The target was chorismate mutase from Bacillota.

Target sequence: MKTIRGAITVKNNSETEIRTNTITLLDEILSVNNITATEVESIIFTATRDITRAYPAKFAREIGFENTTLLCVQEMSVEGSLPFCIRVLIFVNHPKFTNPTHVYLKGAEKLRPDLKKLKVEEI

Starting minibinder: GKELMKELERLMEEDGLGDTEEFKEIRRIYRQMEDDVLDAETKYYAARRFARAVKRNFSKFSERIYEVLKRMYKESLARILRELREEEEEEKRQ

Nothing here was measured: the structures and the effects on binding all came from a model's predictions.

The first mutant combined Arg48Lys, Val54Leu and Arg56Tyr on the binder's third helix. Arg48 had formed a salt bridge with target Glu28, Val54 had rested on target Ile123, and Arg56 had hydrogen-bonded to the target's Ser31 backbone beside Asn34. It was predicted to bind worse than the starting design, which remained the current lead. Tyr56 kept the old contacts, but Lys48 and Leu54 only grazed their partners. Binder Arg49 traded its salt bridge from target Glu28 to Asp27, and binder Lys55 lost its bonds to target Glu121 and Glu122. Weaker charge pairing may explain the loss.

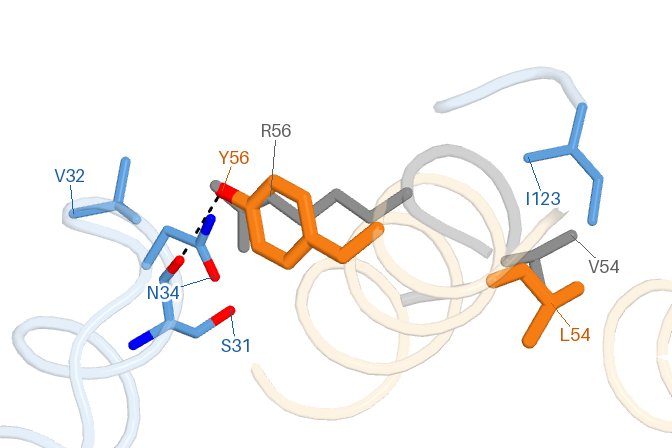
Arg56Tyr and Val54Leu near target Ser31, Asn34 and Ile123, with old side chains gray, new ones orange and target residues blue. These views use one predicted model apiece and draw its polar contacts as dashes; the text goes by what most predictions agree on, which may be fewer bonds.

Arg48Gln and Tyr66Leu replaced the arginine paired with target Glu28 and a fourth-helix tyrosine that lay on target Ile123 and hydrogen-bonded to its backbone. This mutant came out ahead in the prediction and became the current lead. Leu66 made no lasting contact, but Gln48 packed against target Val120 and Glu121 and bonded to the Glu121 backbone. Binder Arg52 gained a salt bridge to Glu121, and binder Ala51 reached Ile123. The neutral amide may have helped seat the target's C-terminal tail, though neither swap was tested alone.

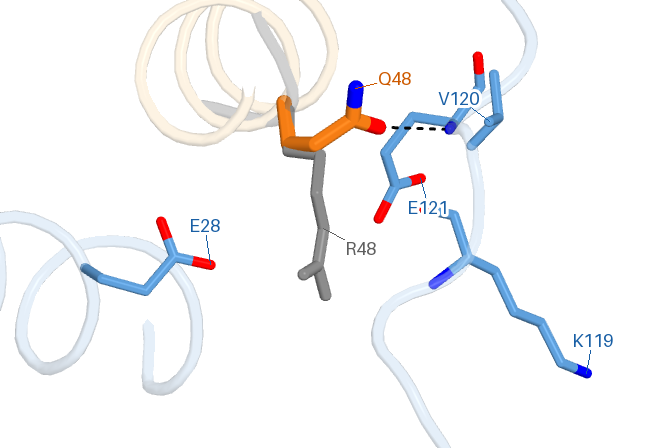
Arg48Gln with target Glu28, Lys119, Val120 and Glu121.

Asp39Gln and Glu41Leu removed two binder acids. Asp39, in a loop, had salt-bridged to target Lys11 and Lys106, while Glu41 had leaned on Lys106. The result was a large predicted loss, and the swaps were dropped. The model could no longer place the binder reliably, plausibly because these lysines needed a negative partner.

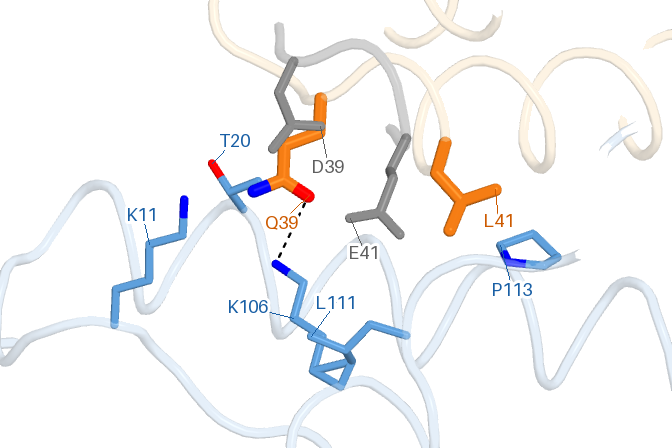
Asp39Gln and Glu41Leu near target Lys11 and Lys106.

The next mutant carried Ala51Gly, Arg56Phe and Tyr73Met. Ala51 and Tyr73 had both touched target Glu121 and Ile123, with Tyr73 also bonding to the Glu121 backbone, and Arg56 had held the target's Ser31 backbone. It fell behind the current lead in the prediction. Gly51 hardly reached the tail, Phe56 kept only target Asn34, and Met73 lay on target Val120 and Ile123 without a hydrogen bond. Binder Gln48 shifted from Glu121 to target Leu118, and binder Arg52 lost its bridge to Glu121, suggesting a loosened hold on the tail.

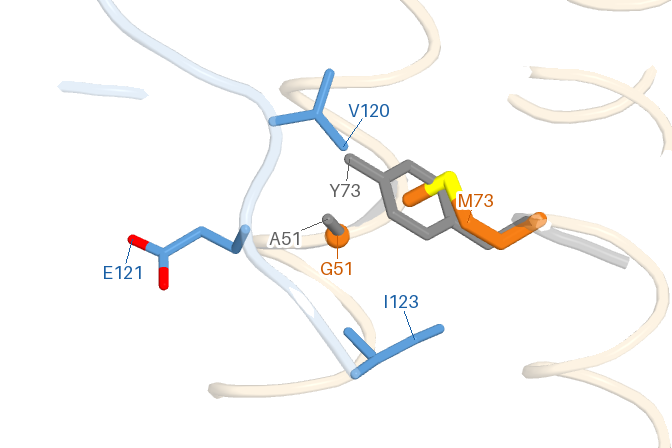
Tyr73Met and Ala51Gly with target Val120, Glu121 and Ile123.

Tyr45Lys came with Arg56Asn. Tyr45 had packed against target Thr24, Leu105 and Lys106 and bonded to the Lys106 backbone, while Arg56 had met target Ser31 and Asn34. The mutant was predicted to bind far worse and was set aside. No dependable arrangement of the complex emerged. Trading a broad ring for a positive charge beside Lys106 seemed the likelier cause.

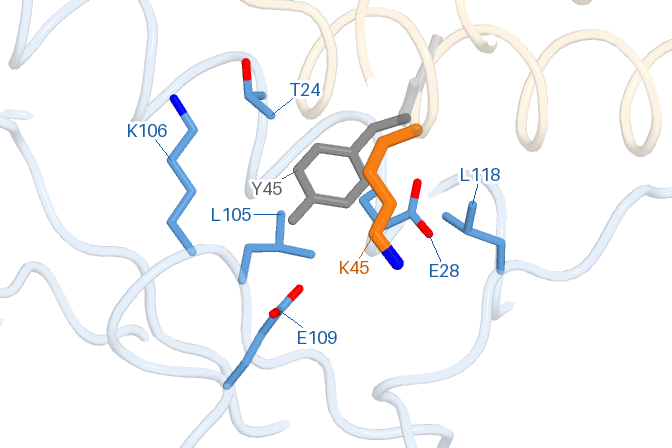
Tyr45Lys among target Thr24, Leu105 and Lys106.

Glu41Tyr, Thr42Ala and Leu77Gln followed. Glu41 had rested on target Lys106, Thr42 had hydrogen-bonded to it, and Leu77 had just brushed target Val120. The prediction put this mutant far behind, leaving the current lead in place. Tyr41 still touched Lys106 and Gln77 stayed peripheral, but Ala42 had no hydroxyl to bond with, and binder Tyr45 stopped packing on Lys106. New contacts, including binder Gln32 with target Asp27, apparently did not make up for the disturbance around that lysine.

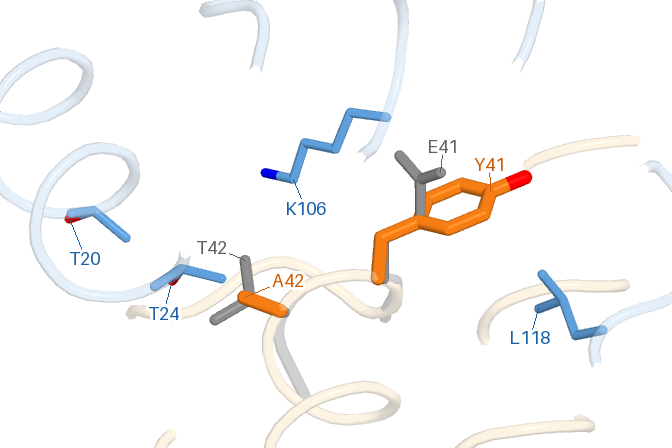
Thr42Ala and Glu41Tyr near target Thr24 and Lys106.

Thr42Glu and Arg49Tyr changed the threonine bonded to target Lys106 and an arginine that lay across target Asp27 and Ser31 and salt-bridged to Glu28. A large predicted loss ruled the pair out. Glu42 gained a salt bridge to Lys106 and hydrogen bonds to target Thr20 and Asn21, yet binder Tyr45 lost its hold on Lys106. Tyr49 kept the packing without the charge pair. The longer Glu42 may have displaced a more valuable contact, and the missing charge at 49 may have added to the cost.

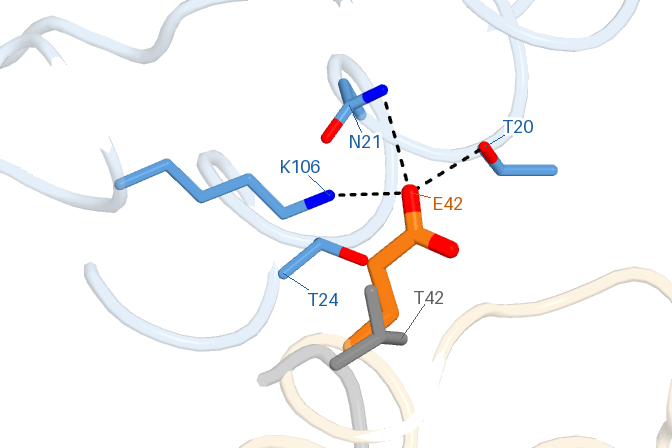
Thr42Glu with target Thr20, Asn21, Thr24 and Lys106.

Tyr45Val, Ala51Arg and Arg56Ser altered the ring against target Thr24, Leu105 and Lys106, the methyl against target Glu121 and Ile123, and the arginine at target Ser31. This mutant was predicted to bind much worse and was discarded. Its position on the target was uncertain. Valine could not offer tyrosine's reach or hydroxyl, and arginine may have crowded the tail.

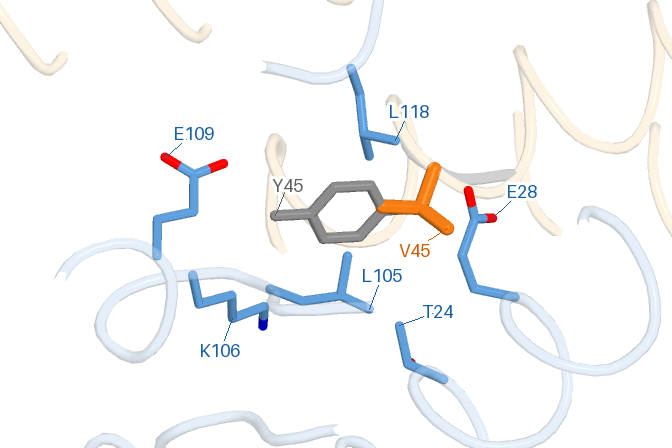
Tyr45Val laid onto the earlier design's pose, near target Thr24, Leu105 and Lys106.

Arg49Ser was paired with Val54Leu, replacing a salt-bridge partner of target Glu28 and a neighbor of target Ile123. The pair came out far behind in the prediction and was not kept. Ser49 made only a hydrogen bond to target Ser31. Leu54 still packed on Ile123, although binder Tyr73 no longer packed on target Glu121. Losing arginine's length and charge over the acidic target helix was the more likely problem.

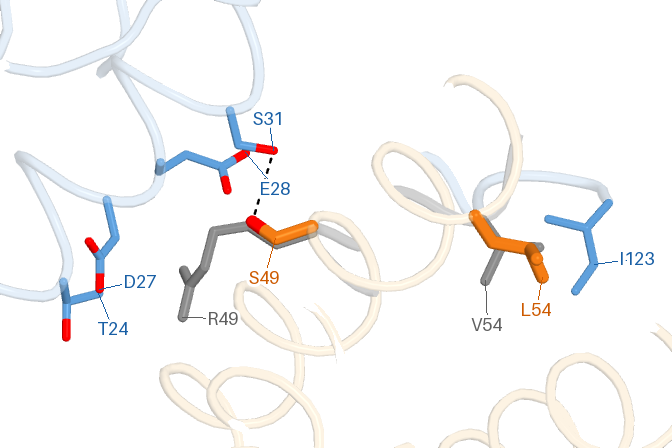
Arg49Ser and Val54Leu with target Asp27, Glu28, Ser31 and Ile123.

Arg49His and Tyr73Arg changed that same arginine and the ring lying on target Glu121 and Ile123. The predicted loss was large, so the current lead stood. His49 touched target Asp27 and Ser31 but formed no salt bridge. Arg73 kept the backbone bond to Glu121 and the contact with Ile123, while binder Tyr45 and Gln48 lost their backbone bonds to target Lys106 and Glu121, respectively. Tyrosine, serine and histidine had each lost the Glu28 bridge, pointing to a need for positive charge at 49, though each had come with another swap.

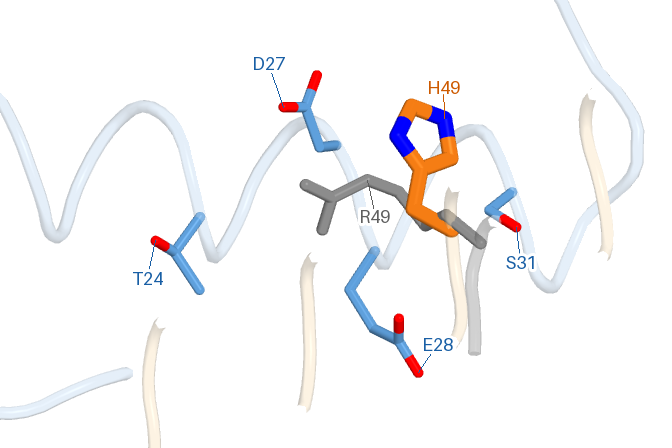
Arg49His with target Thr24, Asp27, Glu28 and Ser31.

Gln48Arg restored the original residue where glutamine had bonded to the target's Glu121 backbone, and Arg56Ser shortened the side chain at target Ser31 and Asn34. The mutant was predicted to bind worse and went no further. Arg48 regained target Glu28 and packed on Leu118 and Glu121 without the backbone bond, while Ser56 lost touch with the target. Either could have been responsible. Since the complex stayed defined with Ser56, its earlier breakdown probably owed more to Val45 or Arg51.

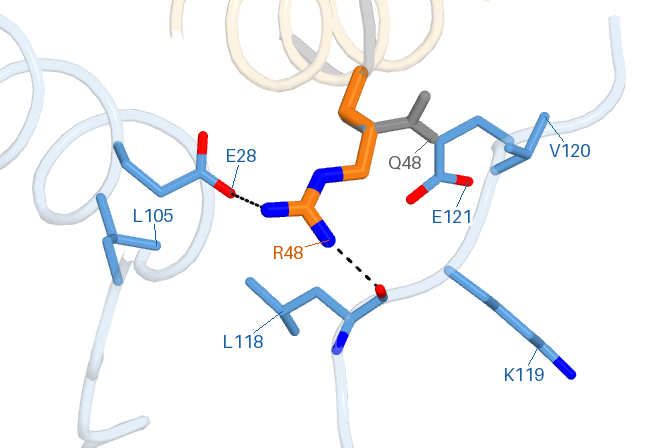
Gln48Arg with target Glu28, Leu118 and Glu121.

Glu41Asp, Tyr44Phe and Glu63Pro came next. Glu41 had touched target Lys106, Tyr44 had bonded to the target's Leu118 backbone, and Glu63 had no regular partner. Predicted binding was about the same, and the current lead was retained. Asp41 stayed on Lys106, Pro63 made no contact, and Phe44 packed on target Leu118 and Val120, perhaps offsetting the lost hydrogen bond.

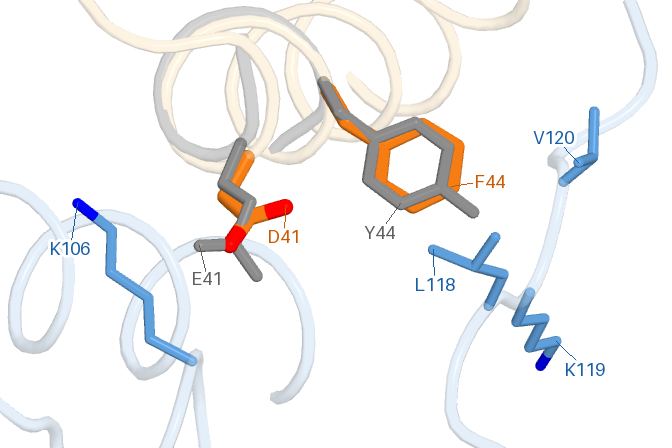
Tyr44Phe and Glu41Asp near target Lys106, Leu118 and Val120.

Arg28Gln, Asp39Glu and Arg52Lys were tried together. Binder Arg28 had only skimmed target Asp27, and Asp39 had bridged to target Lys11 and Lys106. Arg52 had paired with target Glu28 and Glu121, bonded to Ser31 and packed on Val32. The mutant was predicted to bind far worse and was dropped. The model found no trustworthy placement, although the charges at 39 and 52 were preserved. Geometry may have mattered: glutamate is longer than aspartate, and lysine lacks the broad guanidinium that lets arginine engage several partners.

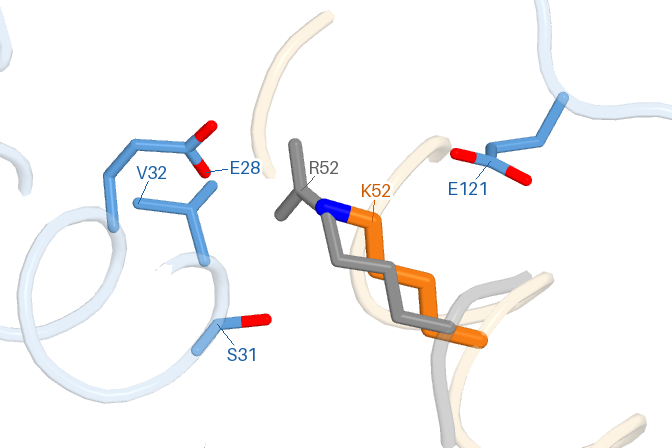
Arg52Lys with target Glu28, Ser31, Val32 and Glu121.

Glu41Asp returned with Leu66Gln and Leu84Lys. Glu41 had rested on target Lys106, and neither fourth-helix leucine had been in steady contact with the target. This was a predicted gain, and the mutant became the current lead. Asp41 kept its contact, Gln66 and Lys84 made none, and binder Gln48 stopped packing on target Val120. The contacts did not explain the gain. Asp41 had already appeared in a neutral mutant, so the polar replacements for leucine may have helped indirectly.

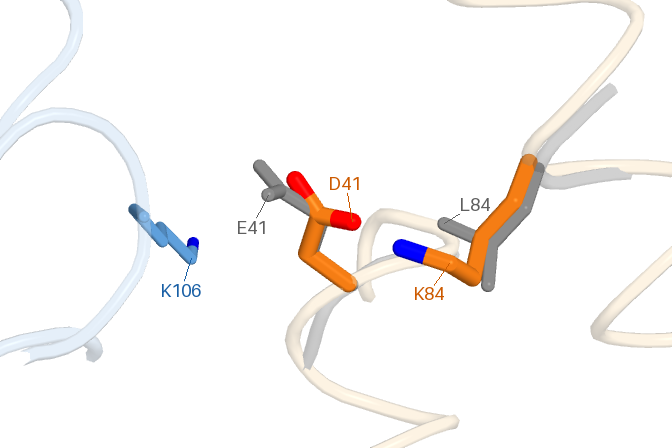
Glu41Asp and Leu84Lys, with target Lys106.

Val37Glu, Arg85Lys and Glu90Ala changed a loop residue and two fourth-helix residues, none with a lasting target contact. The mutant came out level in the prediction and was not adopted. The new side chains also stayed clear of the target.

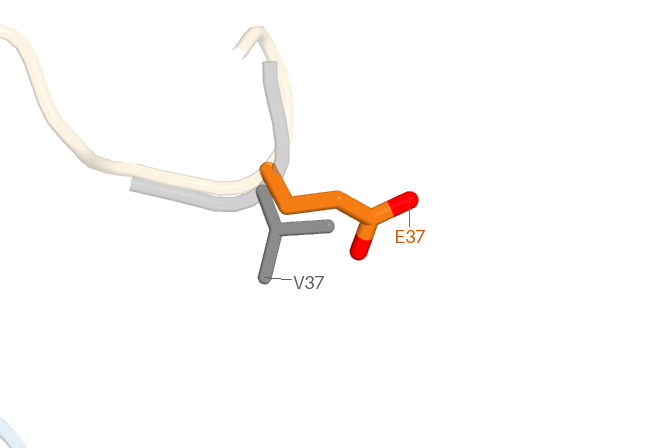
Val37Glu, with no target residue close enough to draw.

Gly1Ser, Asp19Glu and Ala53Phe likewise involved binder residues without target partners. Predicted binding was essentially unchanged, and the current lead stayed. Even the bulky Phe53 found no partner. Elsewhere, binder Arg28 gained a salt bridge to target Asp27, and binder Arg52 stopped packing on target Ser31.

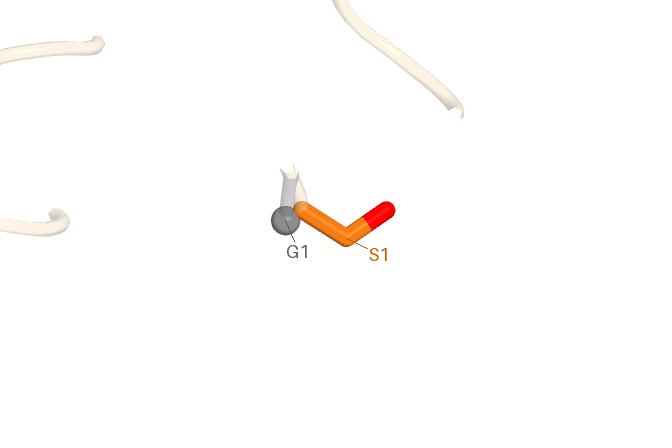
Gly1Ser, with no target residue in drawing range.

Glu25Gln, Asp36Gly and Arg71Lys lay in the second helix, a loop and the fourth helix, where the old residues had not engaged the target. The prediction showed no real change, so they were not carried forward. The replacements made no contacts either.

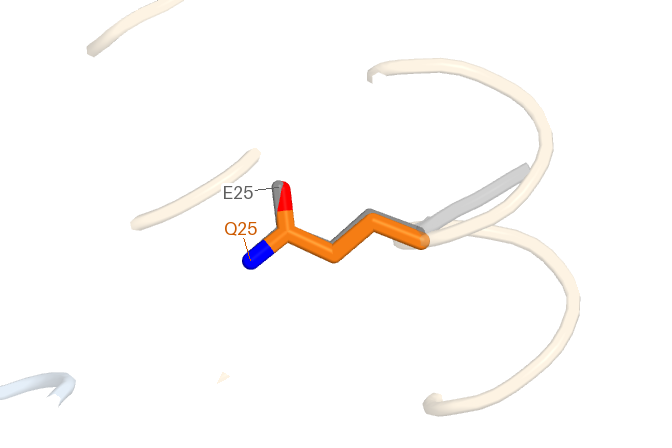
Glu25Gln, with no target residue near enough to show.

Glu21Ala and Phe58Met replaced a binder glutamate with no target contact and a ring resting on target Ile123. The mutant was predicted to bind about as well as the current lead, which was kept. Ala21 made no contact and Met58 only brushed Ile123, suggesting that the ring contributed little.

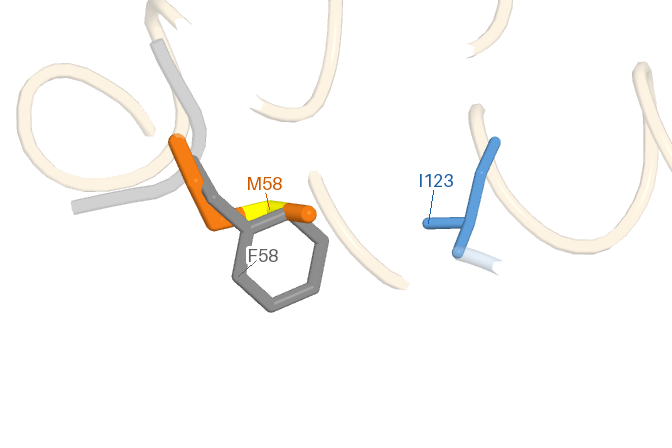
Phe58Met beside target Ile123.

The best design overall carried Glu41Asp, Arg48Gln, Tyr66Gln (by way of leucine) and Leu84Lys. It was predicted to bind better than the starting design, with a confidently modelled interface.

Final sequence: GKELMKELERLMEEDGLGDTEEFKEIRRIYRQMEDDVLDADTKYYAAQRFARAVKRNFSKFSERIQEVLKRMYKESLARILREKREEEEEEKRQ

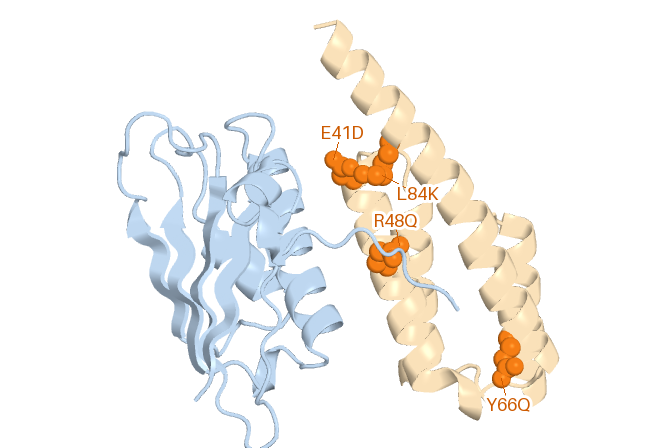
The final complex, target pale blue and binder pale orange, with side chains that differ from the start as orange spheres.

Because swaps always came in groups, preferences at single positions remained inferences. The predictions favored a binder whose third helix carried most of the interface. Around target Lys11 and Lys106, they favored a short acid at binder 39, an acid at 41, a small hydrogen-bonding threonine at 42 and tyrosine at 45. Along the target helix bearing Asp27, Glu28 and Ser31, they favored arginines at binder 49, 52 and, less certainly, 56. Against the target's tail from Glu121 to Ile123, they favored neutral Gln48, small Ala51 and Val54, positive Lys55 and aromatic Tyr73 on the binder, with polar residues at the noncontacting positions 66 and 84. The changes to avoid were removing the acids near the target lysines, dislodging Tyr45, neutralizing Arg49, and assuming that any residue of like charge could stand in at 39 or 52.